# Mutating a nanobody against a SnoaL-like protein

The target is a SnoaL-like domain-containing protein from Bacteroidota: MAEPFRQYNLKSSIMKDQTKLPATISELVAAQNNYNSTAFAALFTDDAVVHDEGKQHTGIPAIRRWNEAANEKYRTKLETVHFSGDEHEGVLQVLVSGNFDGSPIRLHYNFTFEDSKIKTLKIS

The starting binder is a 126-residue nanobody (VHH): EVQLQASGGGLVQAGGSLRLSCAASGRTENVFIMAWFRQAPGKEREFVTAISLSEGYTSYTDSVKGRFTISRDNAKNTVYLEMNSLKPEDTAVYYCATSASPYLQSNPKPSDVDYWGQGTQVTVSS

Predicted complex (target, then binder):
């Protein structure tokens, strides 16, 4: 007579990826989630470019205005899922919620960095 | 550059049905949303319906809810508009459109569109 094997009850849960974020990315997410466009834009280099919705926004004043307009339209908040990269480039996978149908959605923020500041950001 | 080829328009009697197609080509990897707009004679181009390509969520203007259905075939980079119970008021040029925004809006405006197709005429006779 065979004895049953011990079984563990594995509960399925959605676990946040606890990948350690670079400080710049952690600050970017915090600034976005507080709708602090000044703090958001300060994380970019003076010549940084944001590529969003087929348009480019170059330099800190333009990036701040872009973030202000986007926050007014969508009120997006970010939940980090995964970050992969190094001191030169990285991809942040986020769940984005906001004022739009089908919220939340999964997006990728594609970064390049210069001296720990964001040089480019492309949302895909 | 994204090119949009719309087809399937025509003349139909009130109560009839039509199916429009829109095939996208070019740099389609950055297209998040595809939509249909229409323009009746003497009127501004107005939103009809949109679909999120990644998630499949849809939005419809009130006047077409229950009669029109948007769908997608991502393998063919194509969206479809099934139009049933057509009314003379549906007479318009129908334009396929794309958005580079990932955020599906309930009432998008023509200024939110990234690329337009050439349009296909739908005429509904009484």
């Amino acid at each position: 007579m065979a004895e049953p094997f011990r079984q563990y009850n594995l509960k399925s849960s959605i676990m946040k990826d606890q990948t350690k974020l670079p400080a710049t990315i952690s600050e970017l997410v915090a600034a976005q989630n507080n709708y602090n466009s000044t703090a958001f834009a300060a994380l970019f280099t003076d010549d940084a470019v944001v590529h969003d919705e087929g348009k480019q926004h170059t330099g800190i004043p333009a990036i701040r205005r872009w973030n202000e307009a986007a926050n007014e339209k969508y009120r997006t908040k970010l939940e980090t899922v995964h970050f992969s990269g190094d001191e030169h480039e990285g991809v942040l996978q986020v769940l984005v919620s906001g004022n739009f149908d089908g919220s939340p959605i999964r997006l990728h923020y594609n970064f390049t960095f210069e001296d720990s500041k964001i040089k480019t950001l492309k949302i895909s | 550059e994204v090119q949009l080829q719309a087809s399937g328009g025509g003349l139909v009697q009130a109560g009839g049905s039509l199916r429009l197609s829109c095939a996208a080509s070019g740099r389609t990897e950055n297209v998040f949303i595809m939509a249909w707009f229409r323009q009746a004679p003497g009127k501004e181009r107005e939103f009809v319906t949109a679909i999120s390509l990644s998630e499949g969520y849809t939005s419809y203007t009130d006047s077409v809810k229950g009669r029109f259905t948007i769908s997608r075939d991502n393998a063919k980079n194509t969206v479809y508009l099934e139009m049933n119970s057509l009314k003379p008021e549906d007479t318009a040029v129908y334009y396929c459109a794309t958005s580079a925004s990932p955020y599906l809006q309930s009432n998008p405006k023509p200024s939110d569109v990234d690329y337009w197709g050439q349009g296909t005429q739908v005429t509904v006779s009484s």

Residues are numbered sequentially along each chain, not by an antibody scheme. All structures and binding effects here are computed, and none is measured.

The site combines the target's helical K73 and Y74, strand residues V96, I105, L107 and S124, and loop residues including E53, G54, T76 and F100 to G102. From the binder's CDR3, Y103 lies against Y74, T76, V96, F100, I105 and L107, while S101 hydrogen-bonds to E53 and Y74. CDR1 reaches the target's S124, and CDR2 meets its G102 and I105.

Mutations are always in the binder, and each trial starts from the best design so far, the parent sequence.

## Trial 1: S101N+Y103V

In the S101N+Y103V variant, the predicted interaction with the target is greatly weakened. No reliable bound arrangement emerges, so the new contacts are unknown. Valine probably cannot span the largely hydrophobic patch that tyrosine covers, and asparagine may disturb the serine's hydrogen bonds to the target's E53 and Y74.

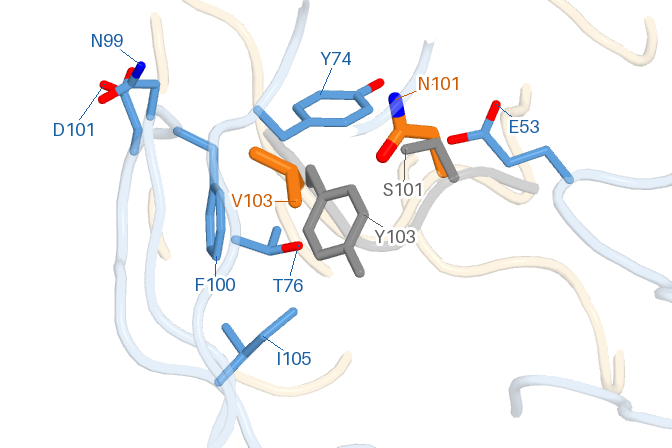
S101N+Y103V laid onto the parent's pose near target E53, Y74 and F100, with old side chains gray, new ones orange and target residues blue. The close-ups each come from a single predicted structure, whose polar contacts are dashed; some don't hold up in repeat predictions, and the text doesn't count them.

## Trial 2: E55N

Built from the parent sequence, the E55N variant is predicted to be much the stronger binder. In CDR2, glutamate rests against the target's hydrophobic I105; asparagine instead hydrogen-bonds to the backbone of target G102, and the binder repositions. A short, neutral amide plausibly suits this loop better, since it can donate to the backbone and brings no negative charge near the target's D101. E55N is carried forward.

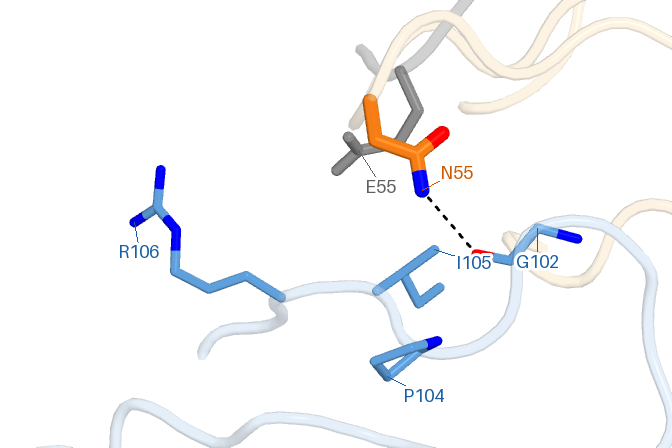
E55N beside target G102, P104 and I105.

## Trial 3: A100F+Q105P

Compared with the parent sequence, the binder carrying A100F+Q105P shows a gain in predicted affinity. The new phenylalanine in CDR3 touches the target's E53, as alanine does, but offers more surface. Glutamine only grazes the target's Y74 and N99 to D101, and proline grazes D101 alone, though it might stiffen CDR3. The two effects are not separated here, and both mutations are kept.

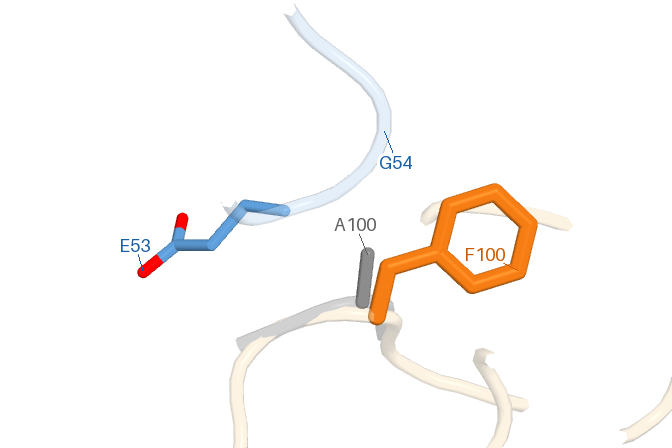
A100F beside target E53 and G54.

## Trial 4: S54I

When S54I is introduced into the parent sequence, predicted binding holds steady. Both side chains sit against the target's I105, but the pose moves and binder F32 loses target L107. Any benefit from the more hydrophobic CDR2 residue may be offset by that movement. The parent is retained.

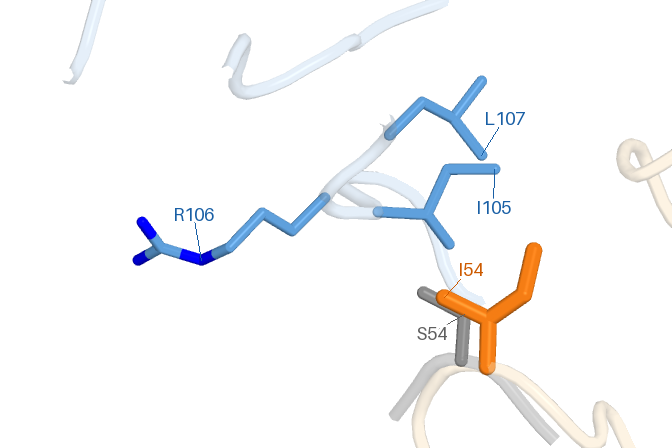
S54I with target I105, R106 and L107.

## Trial 5: F32Y+S101N

With F32Y+S101N, the computed affinity falls sharply. In CDR1, tyrosine keeps phenylalanine's contacts with the target's L107 and S124 and adds a hydrogen bond to the S124 backbone. Asparagine stays against target E53 but hydrogen-bonds to Y74 instead, and binder Y103 picks up target V96. These contacts do not readily explain so large a loss.

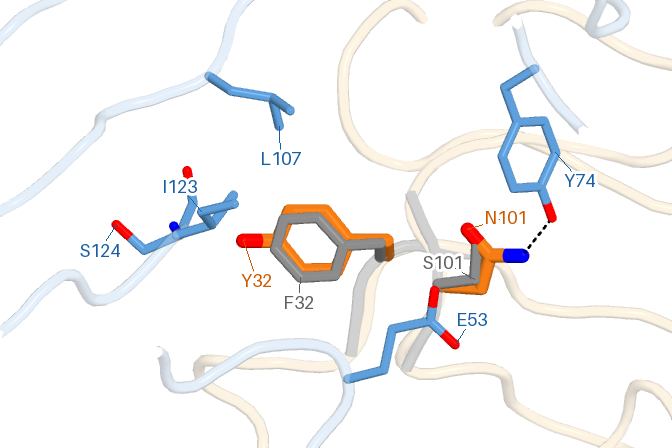
F32Y+S101N among target E53, Y74, L107 and S124.

## Trial 6: L104F

The L104F variant is predicted to engage the target about as strongly as the parent sequence does. Either residue leans on the target's D101 and forms a backbone-to-backbone hydrogen bond with it. That bond needs no particular side chain, which may be why the ring adds nothing. Leucine stays.

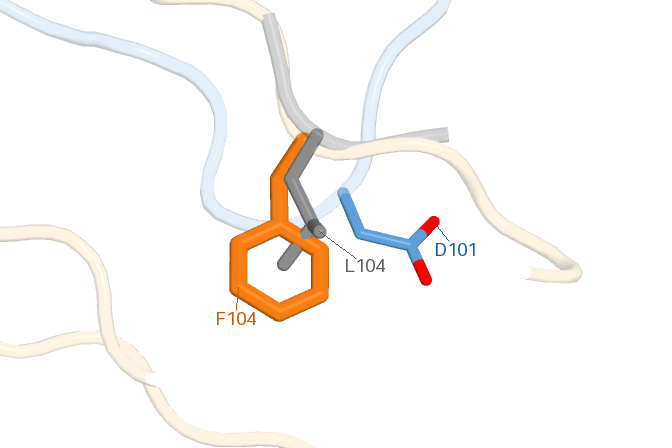
L104F next to target D101.

## Trial 7: Y57W+Y103I

In the Y57W+Y103I variant, the modelled interaction is much weaker, and its placement on the target is uncertain. In the parent, Y57 of CDR2 covers the target's D101 and G102. Tryptophan may be too bulky there, or isoleucine, although hydrophobic, may lack the reach and flat face of Y103.

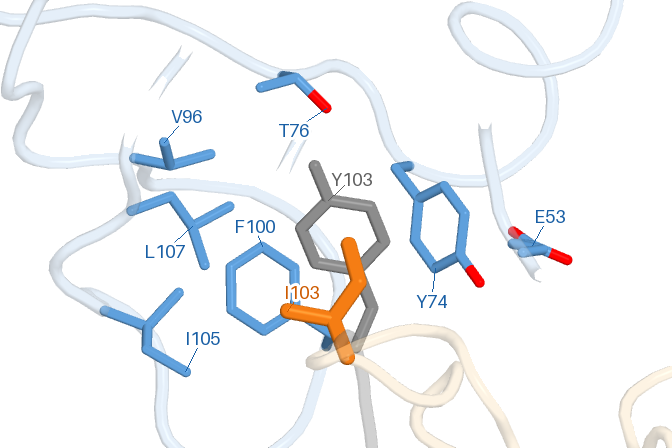
Y103I amid target Y74, T76, V96, F100, I105 and L107.

## Trial 8: S54I+P105Q

The S54I+P105Q variant is predicted to be neither stronger nor weaker than the parent sequence. Isoleucine again meets the target's I105, and the restored glutamine skims its K73, Y74 and D101. Binder F100 gains target G54, while the binder's F32, N55 and P102 lose their links to the target's L107, P104 backbone and I105, respectively.

Since S54I alone is also neutral, proline seems to offer little over glutamine here, which points indirectly to A100F in trial 3. Neither mutation is adopted.

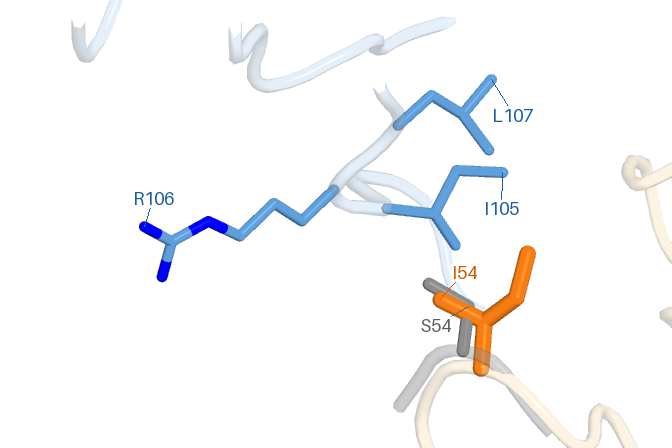
S54I in the double mutant, beside target I105, R106 and L107.

## Trial 9: P102S+Y103G

Relative to the parent sequence, the binder carrying P102S+Y103G shows a large loss of predicted affinity. It has no dependable pose. The parent's P102 rests on the target's I105 and L107, both also touched by Y103. Serine and glycine remove much of that nonpolar surface and probably loosen CDR3 as well.

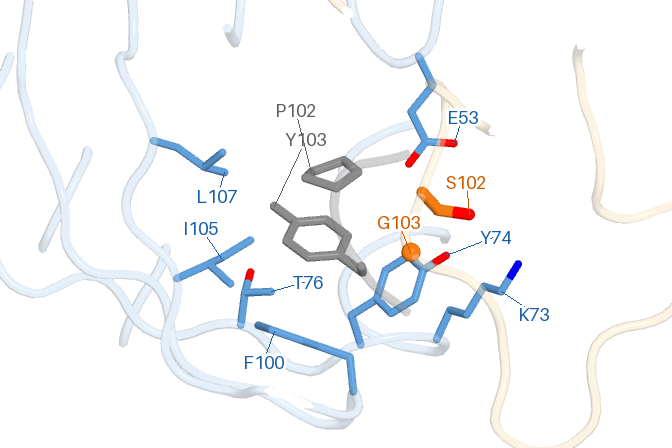
P102S+Y103G laid onto the parent's pose, near target Y74, F100, I105 and L107.

## Trial 10: S54Y+L104F

When S54Y+L104F is introduced, predicted binding declines steeply. Tyrosine still touches the target's I105 and phenylalanine keeps the D101 contacts, but the pose shifts. The binder's F32, N55 and P102 lose the same contacts as in the neutral trial 8, so those losses are not a sufficient explanation. L104F is harmless alone, suggesting that the bulky tyrosine, or the pairing, is responsible.

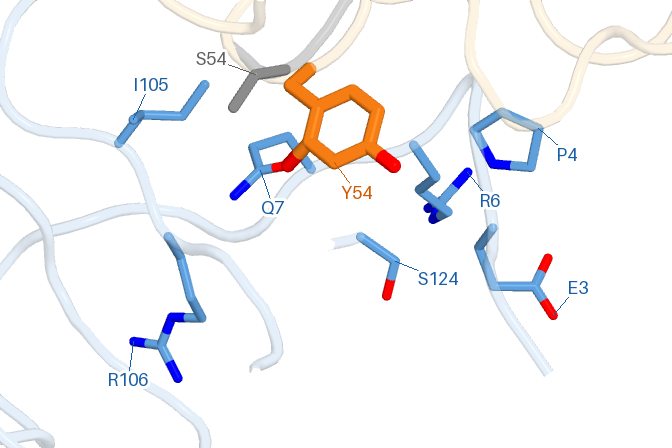
S54Y near target I105 and R106, with the parent laid onto the new pose.

## Trial 11: S101M+Y103F

With S101M+Y103F, the predicted affinity drops a long way, and no trustworthy complex is obtained. Methionine is larger than serine and cannot reproduce its hydrogen bond to the target's E53. Phenylalanine preserves the ring of Y103 but lacks the hydroxyl. Either change could matter, so this does not show that the hydroxyl is required.

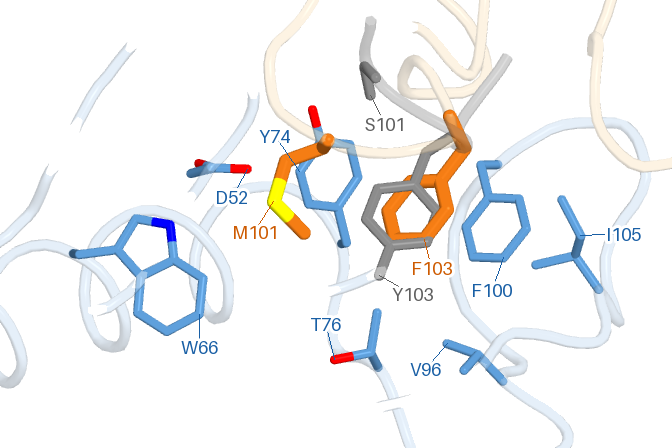
S101M+Y103F with target D52, W66, Y74 and F100.

## Trial 12: Y103G+S106R

The Y103G+S106R variant is expected to engage the target far less strongly than the parent sequence. Binder S106 only brushes the target's D101. Arginine could in principle pair with that acid, but with no credible pose there is no evidence that it does. Removing the Y103 ring is the likelier cause.

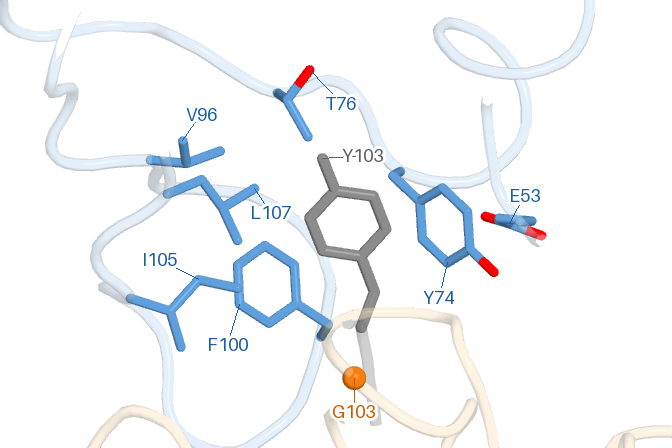
Y103G laid onto the parent's pose, facing target Y74, T76, V96, F100, I105 and L107.

## Trial 13: F32Y

In the F32Y variant, the predicted interaction is preserved. Tyrosine remains against the target's S124 but loses L107, and the backbone hydrogen bond of trial 5 is absent. The loss in that trial therefore seems to come from S101N, alone or in combination, perhaps because space beside the target's E53 and Y74 is tight. F32 is retained.

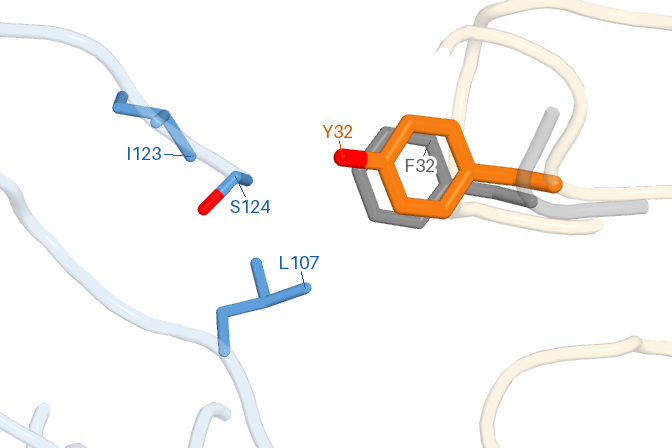
F32Y beside target L107, I123 and S124.

## Trial 14: S54D+Y57R

The S54D+Y57R variant is predicted to be much the weaker binder, and it cannot be placed with confidence. Aspartate puts a charge where serine meets the target's hydrophobic I105, while arginine removes the ring covering its D101 and G102. Both are plausible liabilities.

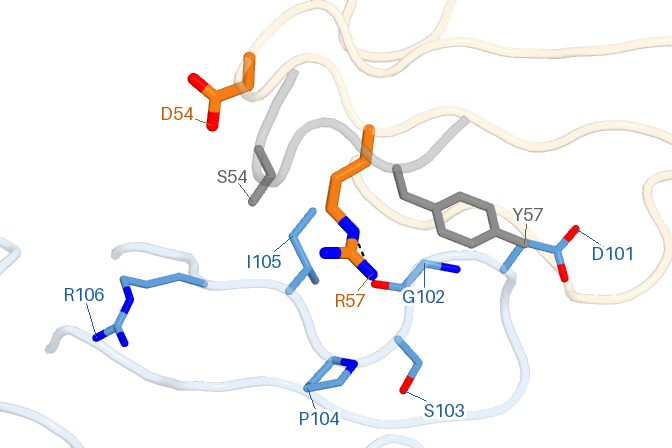
S54D+Y57R along the target stretch from D101 to R106.

## Trial 15: N30L+P108M

Against the parent sequence, the binder carrying N30L+P108M shows a gain in computed affinity. In CDR1, asparagine has no persistent target contact, whereas leucine settles against the target's G54, whose lack of a side chain allows close approach. Neither proline nor methionine at CDR3 position 108 makes steady contact.

The pose shifts, binder Y103 regains target V96, and binder S101 loses its hydrogen bond to E53. The leucine contact is the simplest explanation, but methionine could act through loop shape. Both mutations are carried forward.

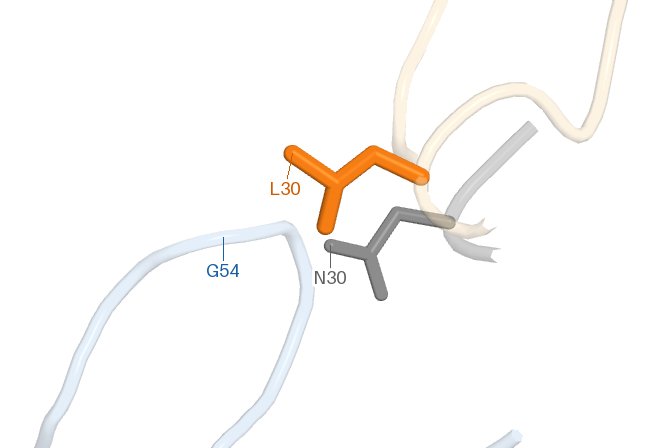
N30L beside target G54.

## Trial 16: Y57Q+L104I

When Y57Q+L104I is introduced into the parent sequence, predicted binding declines markedly, leaving no convincing pose. Both original residues contact the target's D101. Glutamine gives up the aromatic face, and β-branched isoleucine might distort the backbone that hydrogen-bonds to this loop.

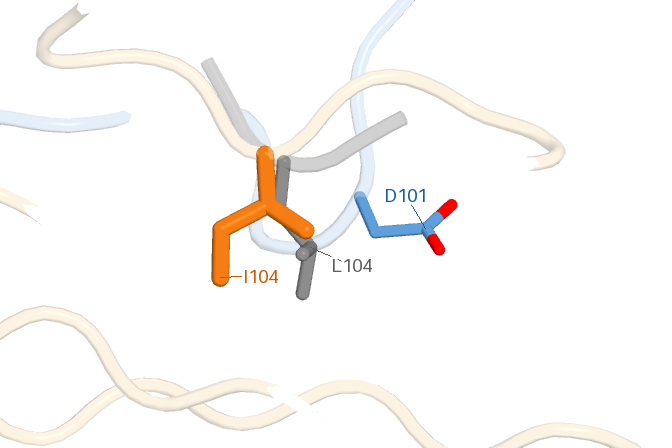
L104I next to target D101.

## Trial 17: P105N

With P105N, the predicted affinity falls. Asparagine, like proline, only just reaches the target's D101. Binder S106 gains a backbone hydrogen bond to D101, while Y103 loses target V96. CDR3 may be seated differently, but flexibility alone is a poor explanation, since glutamine is tolerated in trial 8. Proline stays.

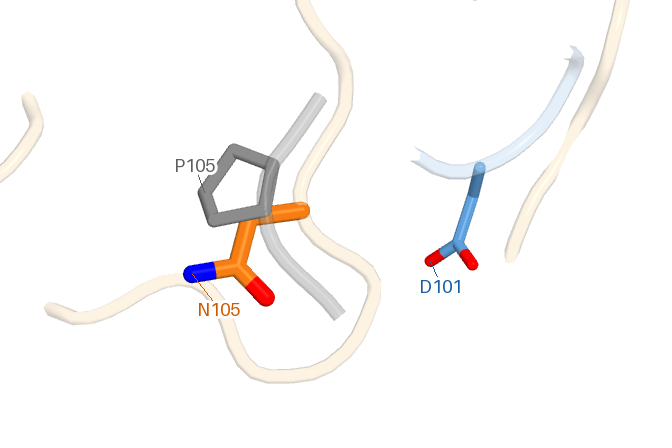
P105N near target D101, with the parent laid onto the new pose.

## What the target wants

The best design comes from trial 15 and carries N30L+E55N+A100F+Q105P+P108M. It is predicted to bind far better than the start, with a confidently modelled interface.

Its sequence is: EVQLQASGGGLVQAGGSLRLSCAASGRTELVFIMAWFRQAPGKEREFVTAISLSNGYTSYTDSVKGRFTISRDNAKNTVYLEMNSLKPEDTAVYYCATSFSPYLPSNMKPSDVDYWGQGTQVTVSS

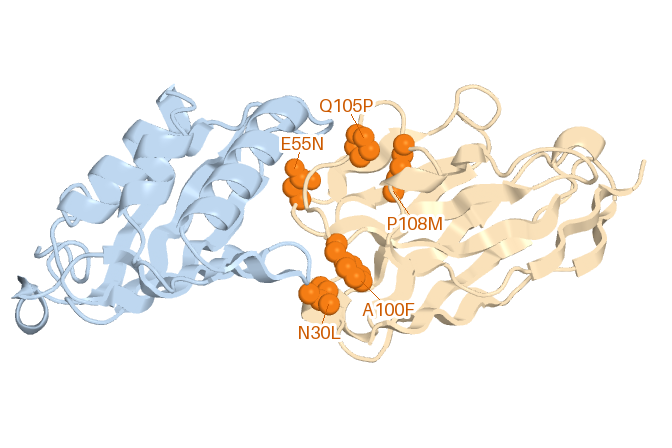
The final complex, with the target pale blue, the binder pale orange and side chains that differ from the start as orange spheres.

The predictions favor a hydrophobic center, with binder Y103 spanning the target's Y74, T76, V96, F100, I105 and L107, and binder P102 alongside. They also favor a small, polar S101 near the target's E53 and Y74. The target's D101 to P104 loop appears to want a neutral amide at binder position 55, the Y57 ring, and a backbone hydrogen bond from position 104, where leucine or phenylalanine serves. At the rim, binder L30 and F100 add nonpolar contact with the target's G54 and E53, although neither is tested alone.

Binder position 32 accepts phenylalanine or tyrosine, and position 54 serine or isoleucine. The predictions argue against glutamate at 55 and asparagine at 105. They also discourage tyrosine or aspartate at 54, enlarging S101, and replacing Y57 or Y103, although all of that evidence comes from paired mutations.